Researcher: The target is a plasmid stabilization protein from an Acidobacteriota bacterium.

Target sequence: MTRIAVRFHPEAEAEYLEALRWYRERSPMTAVRFEAEFSRSVEKIQQAPERWPRYLGDSRRFLLHQFPFEIVYQSSASLVLVLAVAHGHRRPGYWRGRV

Starting nanobody, numbered sequentially along its chain: EVQLVESGGGLVQPGGSLRLSCAASGRTGSINVLAWFRQAPGQEREFVAGIVKIFSVPLYADSVRGRFTNSRDNSKNTLYLQMNSLRAEDTAVYYCAAIILEDDENGLPLEPTAYWGQGTLVTVSS

Co-folded model of the target and the binder:
Amino acid sequence: MTRIAVRFHPEAEAEYLEALRWYRERSPMTAVRFEAEFSRSVEKIQQAPERWPRYLGDSRRFLLHQFPFEIVYQSSASLVLVLAVAHGHRRPGYWRGRV
Amino acid sequence: EVQLVESGGGLVQPGGSLRLSCAASGRTGSINVLAWFRQAPGQEREFVAGIVKIFSVPLYADSVRGRFTNSRDNSKNTLYLQMNSLRAEDTAVYYCAAIILEDDENGLPLEPTAYWGQGTLVTVSS
Repeated sequence: MTRIAVRFHPEAEAEYLEALRWYRERSPMTAVRFEAEFSRSVEKIQQAPERWPRYLGDSRRFLLHQFPFEIVYQSSASLVLVLAVAHGHRRPGYWRGRV
Repeated sequence: EVQLVESGGGLVQPGGSLRLSCAASGRTGSINVLAWFRQAPGQEREFVAGIVKIFSVPLYADSVRGRFTNSRDNSKNTLYLQMNSLRAEDTAVYYCAAIILEDDENGLPLEPTAYWGQGTLVTVSS
């Protein structure tokens, strides 16, 4: 019944909303597809937080299939904390101060 | 597998208000995106308002920001659009859209499926 809770670091939330707005201003249907894949990706992380590749430090990352974004997160028994919604051109680890 | 029924459209004078409803049924737990679109005669369908599911944050097209309020009642699987300070340019058929993204048997994402309601007409005229 209860899924593991998901929270976003405020800067990760901002990154997602900025990306969504960027796509919407260019193609509303592309933005819908981005939102759909992002939502589904978070569901996959909730279902199996330890399935996805380890990344820097204690983090893991989930790469979106159709968009150049990755979800960087940490997990515990009760929580998935999304640290970044990172475009592929960002420096690896730029988000490390958010831990 | 998802059915969407819009209601609440009608004729209203400029400056007036209407509240639209979108009742969702079927596989509603699988919906990844639920949003309002509209289409005026001779124009392409455009985004109006949505809710970012994960954050429960509403998003709006620039043309309606400050006038429209989008909200969701999860207990009734219903999305609402409160439209205030209506203008002639808001005249359109308003559609609710639900987008579902599923994986294939290998865990790769399929093409998203879009479900649309029948639409509800909003006419703003003096």

Modeller: Every structure and effect discussed here is a computed prediction, not a measurement.

Researcher: True or false: N32D in the binder's CDR1, with P109I in CDR3, would cost some predicted binding.

Modeller: True, some predicted binding is lost. D32 forms a salt bridge with target R40, but gives up the asparagine's hydrogen bond to target S39 and sits near negatively charged E43. I109 lies against target E37, R40 and K44, whereas the proline met H65. Either substitution could be responsible, and the starting design remains the running best.

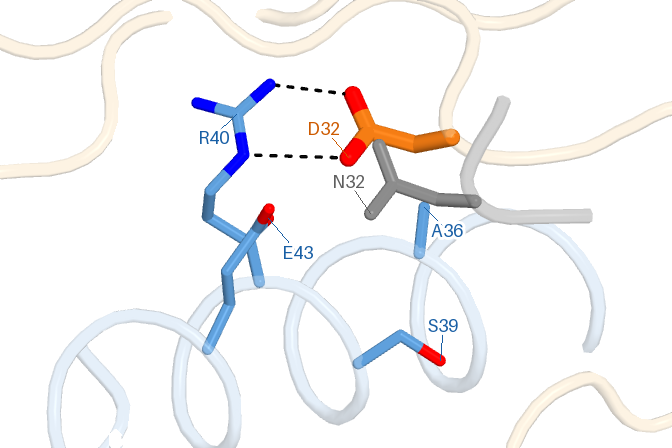
N32D beside target A36, S39, R40 and E43, with the old side chain gray, the new one orange and target residues blue. The close-ups each come from a single predicted structure, whose polar contacts are dashed; some don't hold up in repeat predictions, and the text doesn't count them.

Researcher: Does N32Q alone compromise predicted binding relative to the running best?

Modeller: No, it's a predicted improvement. Q32 keeps the contact with target A36 and the hydrogen bond to S39, and adds hydrogen bonds to E43 and the backbone of R40. The longer neutral amide probably reaches farther along this helix without repelling the glutamate. Binder I54 also gains a backbone hydrogen bond to target S39, though it leaves F8 and F38. N32Q is carried forward.

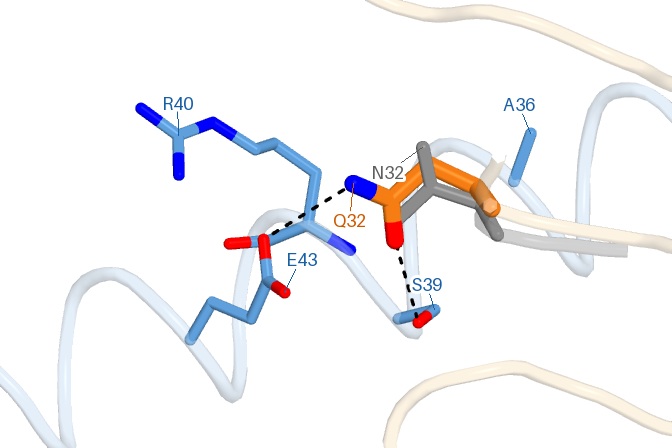
N32Q with target A36, S39, R40 and E43.

Researcher: How does D103Y, in CDR3, look for predicted binding?

Modeller: Poor; modelled binding deteriorates sharply. The aspartate forms salt bridges with target R40 and K44, while this tyrosine only rests against them. In this setting, the ring apparently fails to make up for the lost charge pairing. Binder Q32 also loses some contact with target S39. The running best keeps D103.

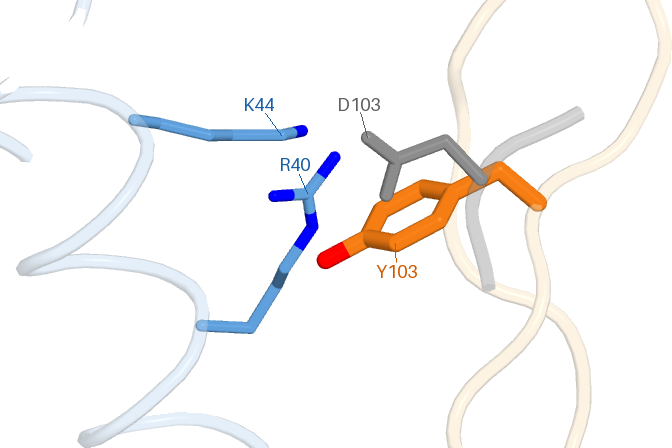
D103Y with target R40 and K44.

Researcher: Determine whether predicted binding rises after K53Y in CDR2.

Modeller: No, it falls in the prediction. K53 lies against target E43 and forms a salt bridge with it, whereas the tyrosine finds no lasting partner. Neighbouring I54 loses its backbone hydrogen bond to target S39 too. A flexible, positive side chain seems to suit this acidic spot, so K53 stays.

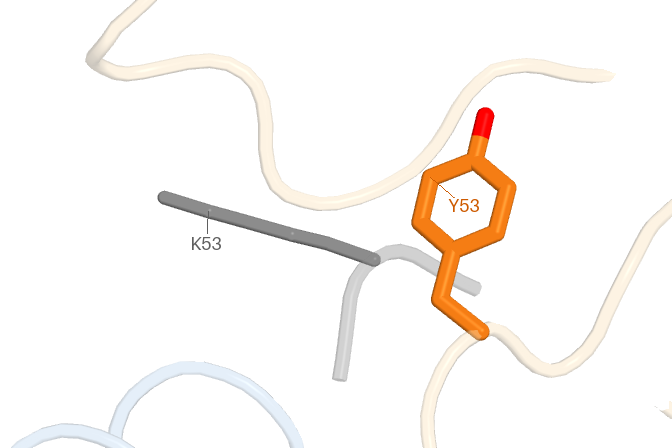
K53Y, with the old binder laid onto the new pose and no target residue near enough to draw.

Researcher: Claim: the V57Y mutant and the running best are predicted to bind about equally. True or false?

Modeller: False; the mutant is predicted to bind better. V57, in CDR2, has no consistent contact with the target, but tyrosine hydrogen-bonds to target E13. Its length and hydroxyl probably bridge a gap that valine cannot. V57Y joins N32Q in the running best.

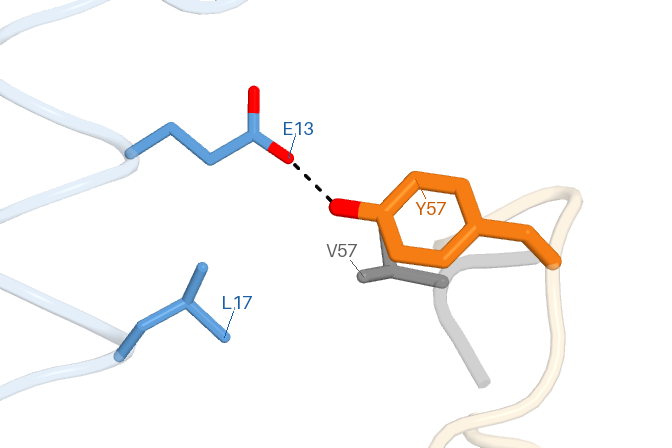
V57Y with target E13 and L17.

Researcher: I'm worried G107A with P112L, both in CDR3, might wreck predicted binding. Should I be?

Modeller: To a degree, yes: binding is predicted to worsen. Like the glycine, A107 only grazes target K44, and it also brushes H65. L112 rests against target R33 as the proline does, while binder W116 loses touch with target M29. Replacing glycine and proline may disturb the loop's shape, but their effects can't be separated here. Neither is kept.

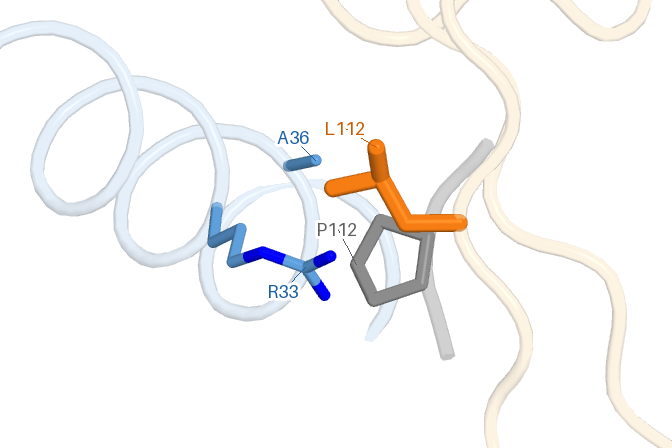
P112L with target R33 and A36.

Researcher: True or false: P112D by itself would cost the binder some predicted binding.

Modeller: True, modelled binding drops. The aspartate stays against target R33 and even adds a salt bridge to it, though binder L101 loses contact with target A36. The contacts don't readily explain the drop; perhaps proline's rigid backbone is worth more than a charge pair. P112 stays.

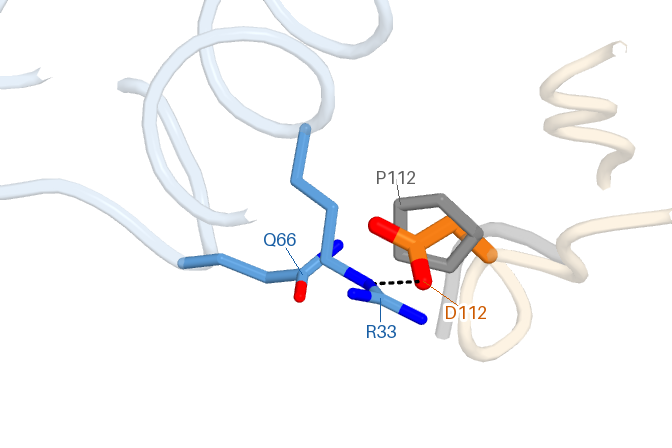
P112D with target R33 and Q66.

Researcher: Does L101V together with D103Y compromise predicted binding relative to the running best?

Modeller: No, the pair is a predicted improvement. V101 keeps the leucine's contacts with target A36 and R40 but drops E37. Y103 replaces the aspartate's salt bridges with a hydrogen bond to target R40 and contact with K44. Elsewhere, binder F37 meets target P28, binder E111 meets target R33, and the backbone of binder P109 hydrogen-bonds to target Q66.

The earlier D103Y mutant lacked that hydrogen bond to R40, so the smaller valine may let the tyrosine and its loop settle differently. But L101V never appears alone, and Y57 is now present too, so the credit can't be assigned. Both substitutions are carried forward.

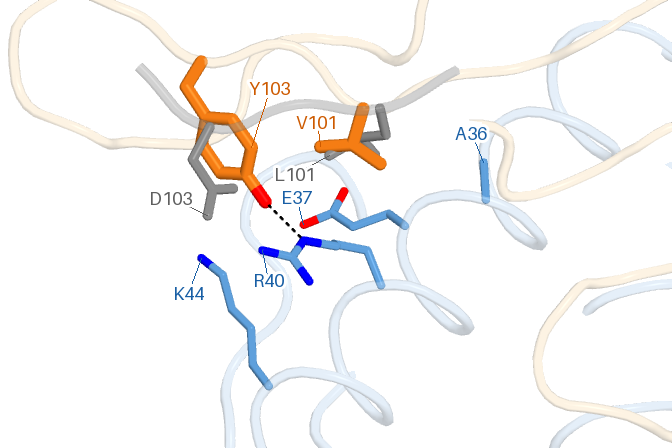
L101V and D103Y with target A36, E37, R40 and K44.

Researcher: How does V33R in CDR1, with V52K in CDR2, look for predicted binding?

Modeller: Very poor; modelled binding deteriorates greatly, and the mutant can't be placed reliably on the target. In the running best, both valines sit against target E35, and V33 also meets A36. Positive charges might seem to suit a glutamate, but these long side chains may simply not fit. Either could be at fault, and both valines stay.

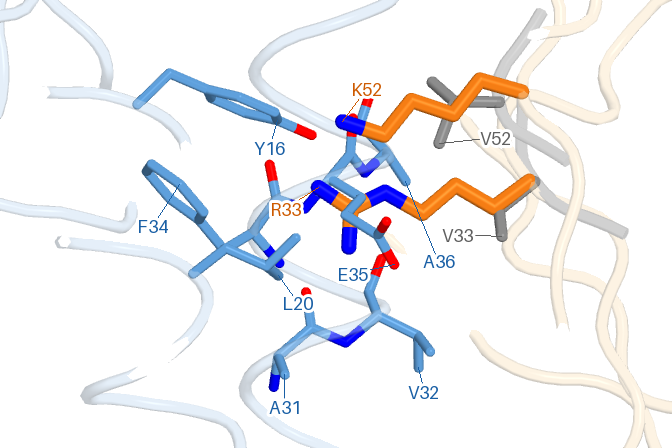
V33R and V52K laid onto the earlier design's pose, with target residues including Y16, L20, V32, E35 and A36.

Researcher: Determine whether predicted binding rises after Y103R.

Modeller: No, it falls steeply in the prediction, with no trustworthy binding arrangement to inspect. Y103 hydrogen-bonds to target R40 and leans on K44. Arginine would bring a positive charge to those positive residues, so repulsion is a likely explanation. Y103 stays.

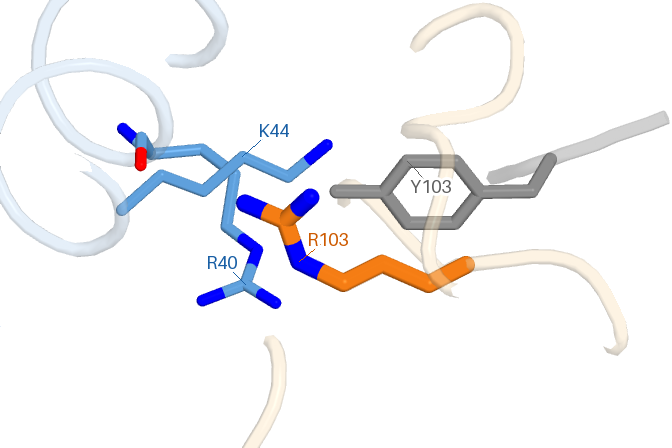
Y103R laid onto the earlier design's pose, with target R40 and K44.

Researcher: Claim: the L59I mutant, altered in CDR2, and the running best are predicted to bind about equally. True or false?

Modeller: True, about equally in the prediction. The leucine only skims target L17, L20 and E35, and isoleucine is just as loosely engaged with L17, R24 and E35. Trading one glancing hydrophobic side chain for another seems to matter little. L59 stays.

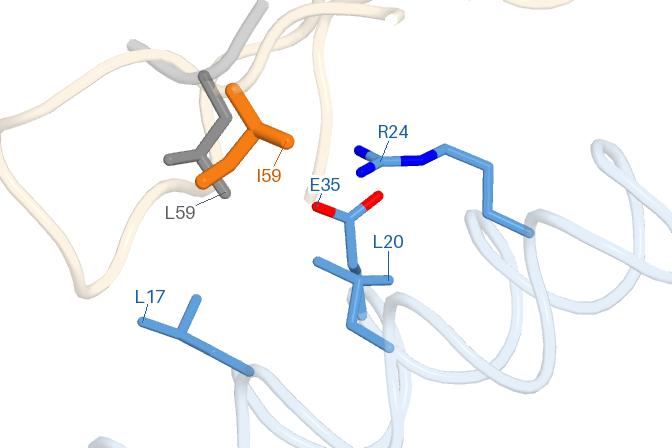
L59I with target L17, L20, R24 and E35.

Researcher: I'm worried V52T might wreck predicted binding. Should I be?

Modeller: Somewhat; binding is predicted to worsen. Threonine sits against target E35 just as valine does, so the contacts offer little explanation. The shapes are similar, but one methyl becomes a hydroxyl that gains no hydrogen bond to the target. The site may prefer a wholly nonpolar side chain. V52 stays.

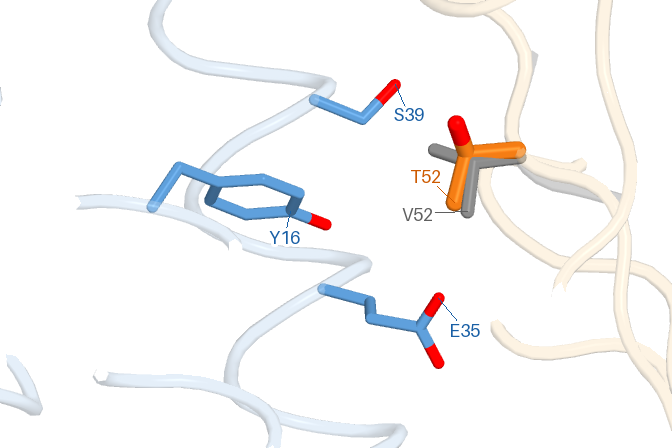
V52T with target Y16, E35 and S39.

Researcher: True or false: V52G, with L108M in CDR3, would cost some predicted binding.

Modeller: True, and the predicted loss is large. G52 makes a backbone hydrogen bond to target E35 but has no side chain to rest there. M108 meets target H65 more firmly than the leucine does. Meanwhile, binder F37 leaves target P28 and V32, and binder I54 loses its hydrogen bond to target S39. Losing valine's bulk may unsettle the interface, though L108M could contribute. Neither is kept.

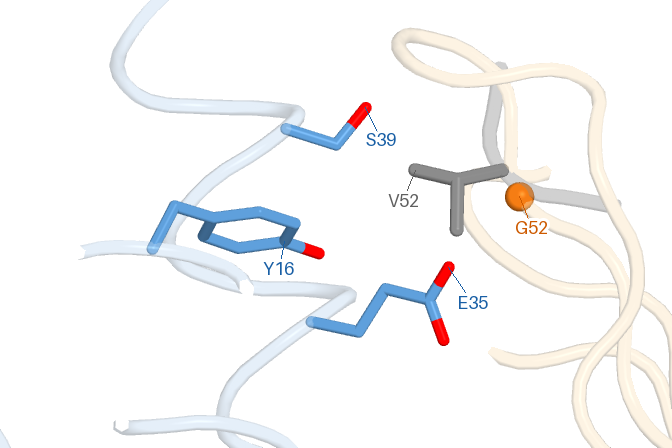
V52G with target Y16, E35 and S39.

Researcher: Does L59T compromise predicted binding relative to the running best?

Modeller: No, it roughly matches it in the prediction. Threonine exchanges the leucine's faint contacts for a hydrogen bond to target R24. That bond may offer little over what water already gives both partners. The running best is unchanged.

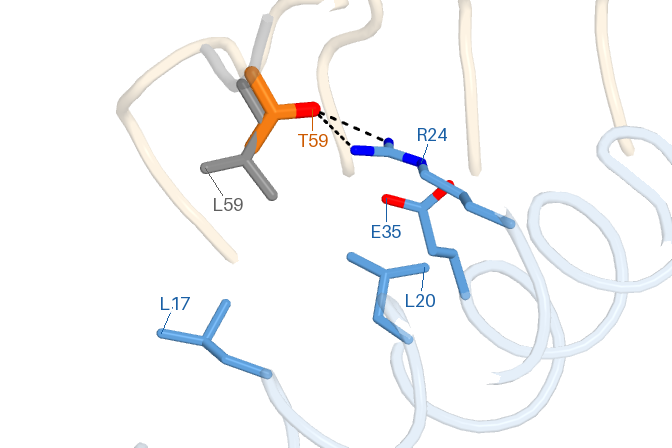
L59T with target L17, L20, R24 and E35.

Researcher: How does P112K look for predicted binding?

Modeller: Poor; modelled binding deteriorates. In the running best, P112 lies against target R33 and A36, with a backbone hydrogen bond to R33. Lysine holds no stable contact, and binder Y103, P109 and E111 lose interactions with target R40, Q66 and R33, respectively. Repulsion from R33 may contribute, but aspartate also fares worse here, which suggests proline's shaping of the loop matters. P112 stays.

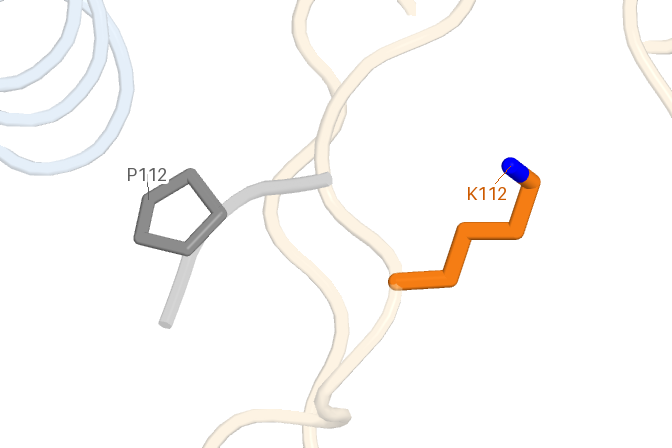
P112K, with the old binder laid onto the new pose and no target residue near enough to draw.

Researcher: Determine whether predicted binding rises after L59V.

Modeller: No, predicted binding stays about flat. Valine settles against target L20 in place of the leucine's light touches on L17, L20 and E35. Together with isoleucine and threonine, this suggests a tolerant position. L59 stays.

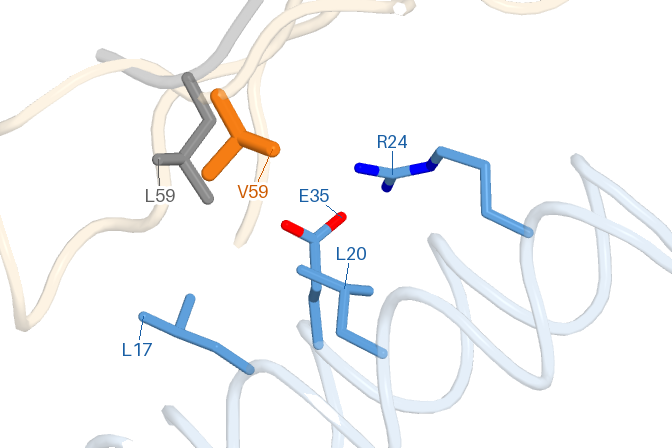
L59V with target L17, L20, R24 and E35.

Researcher: Which design is best overall?

Modeller: The one carrying N32Q, V57Y, L101V and D103Y. It is predicted to bind far better than the starting nanobody, with a confidently modelled interface.

Final sequence: EVQLVESGGGLVQPGGSLRLSCAASGRTGSIQVLAWFRQAPGQEREFVAGIVKIFSYPLYADSVRGRFTNSRDNSKNTLYLQMNSLRAEDTAVYYCAAIIVEYDENGLPLEPTAYWGQGTLVTVSS

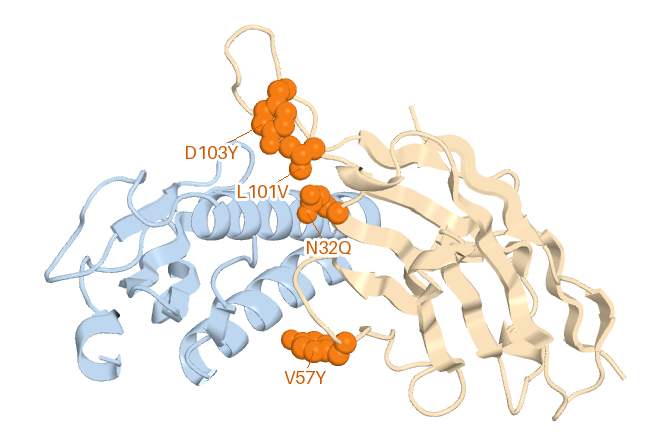
The final complex, with the target pale blue, the binder pale orange and side chains that differ from the start as orange spheres.

Researcher: What does this target want from a binder?

Modeller: The predictions favor polar partners along the target helix bearing S39, R40, E43 and K44: a long neutral amide at binder position 32, lysine at 53, and tyrosine at 103 when valine accompanies it at 101. A tyrosine at binder position 57 reaches target E13.

They also favor compact nonpolar side chains at binder position 52, against target E35, and probably at 33, along with proline at 112 against target R33. Binder I54 and F55 cover the target's hydrophobic patch of F8, Y16, F38 and V42, while framework F37 and W116 meet target M29, although none of these four is varied here. Binder position 59 accepts several modest side chains.

The predictions argue against positive charge facing target R40 and K44, long charged residues at binder positions 33 and 52 together, and replacing K53 or P112. An added salt bridge or hydrogen bond doesn't always improve predicted binding, and a substitution that hurts alone may fit once its neighbours change.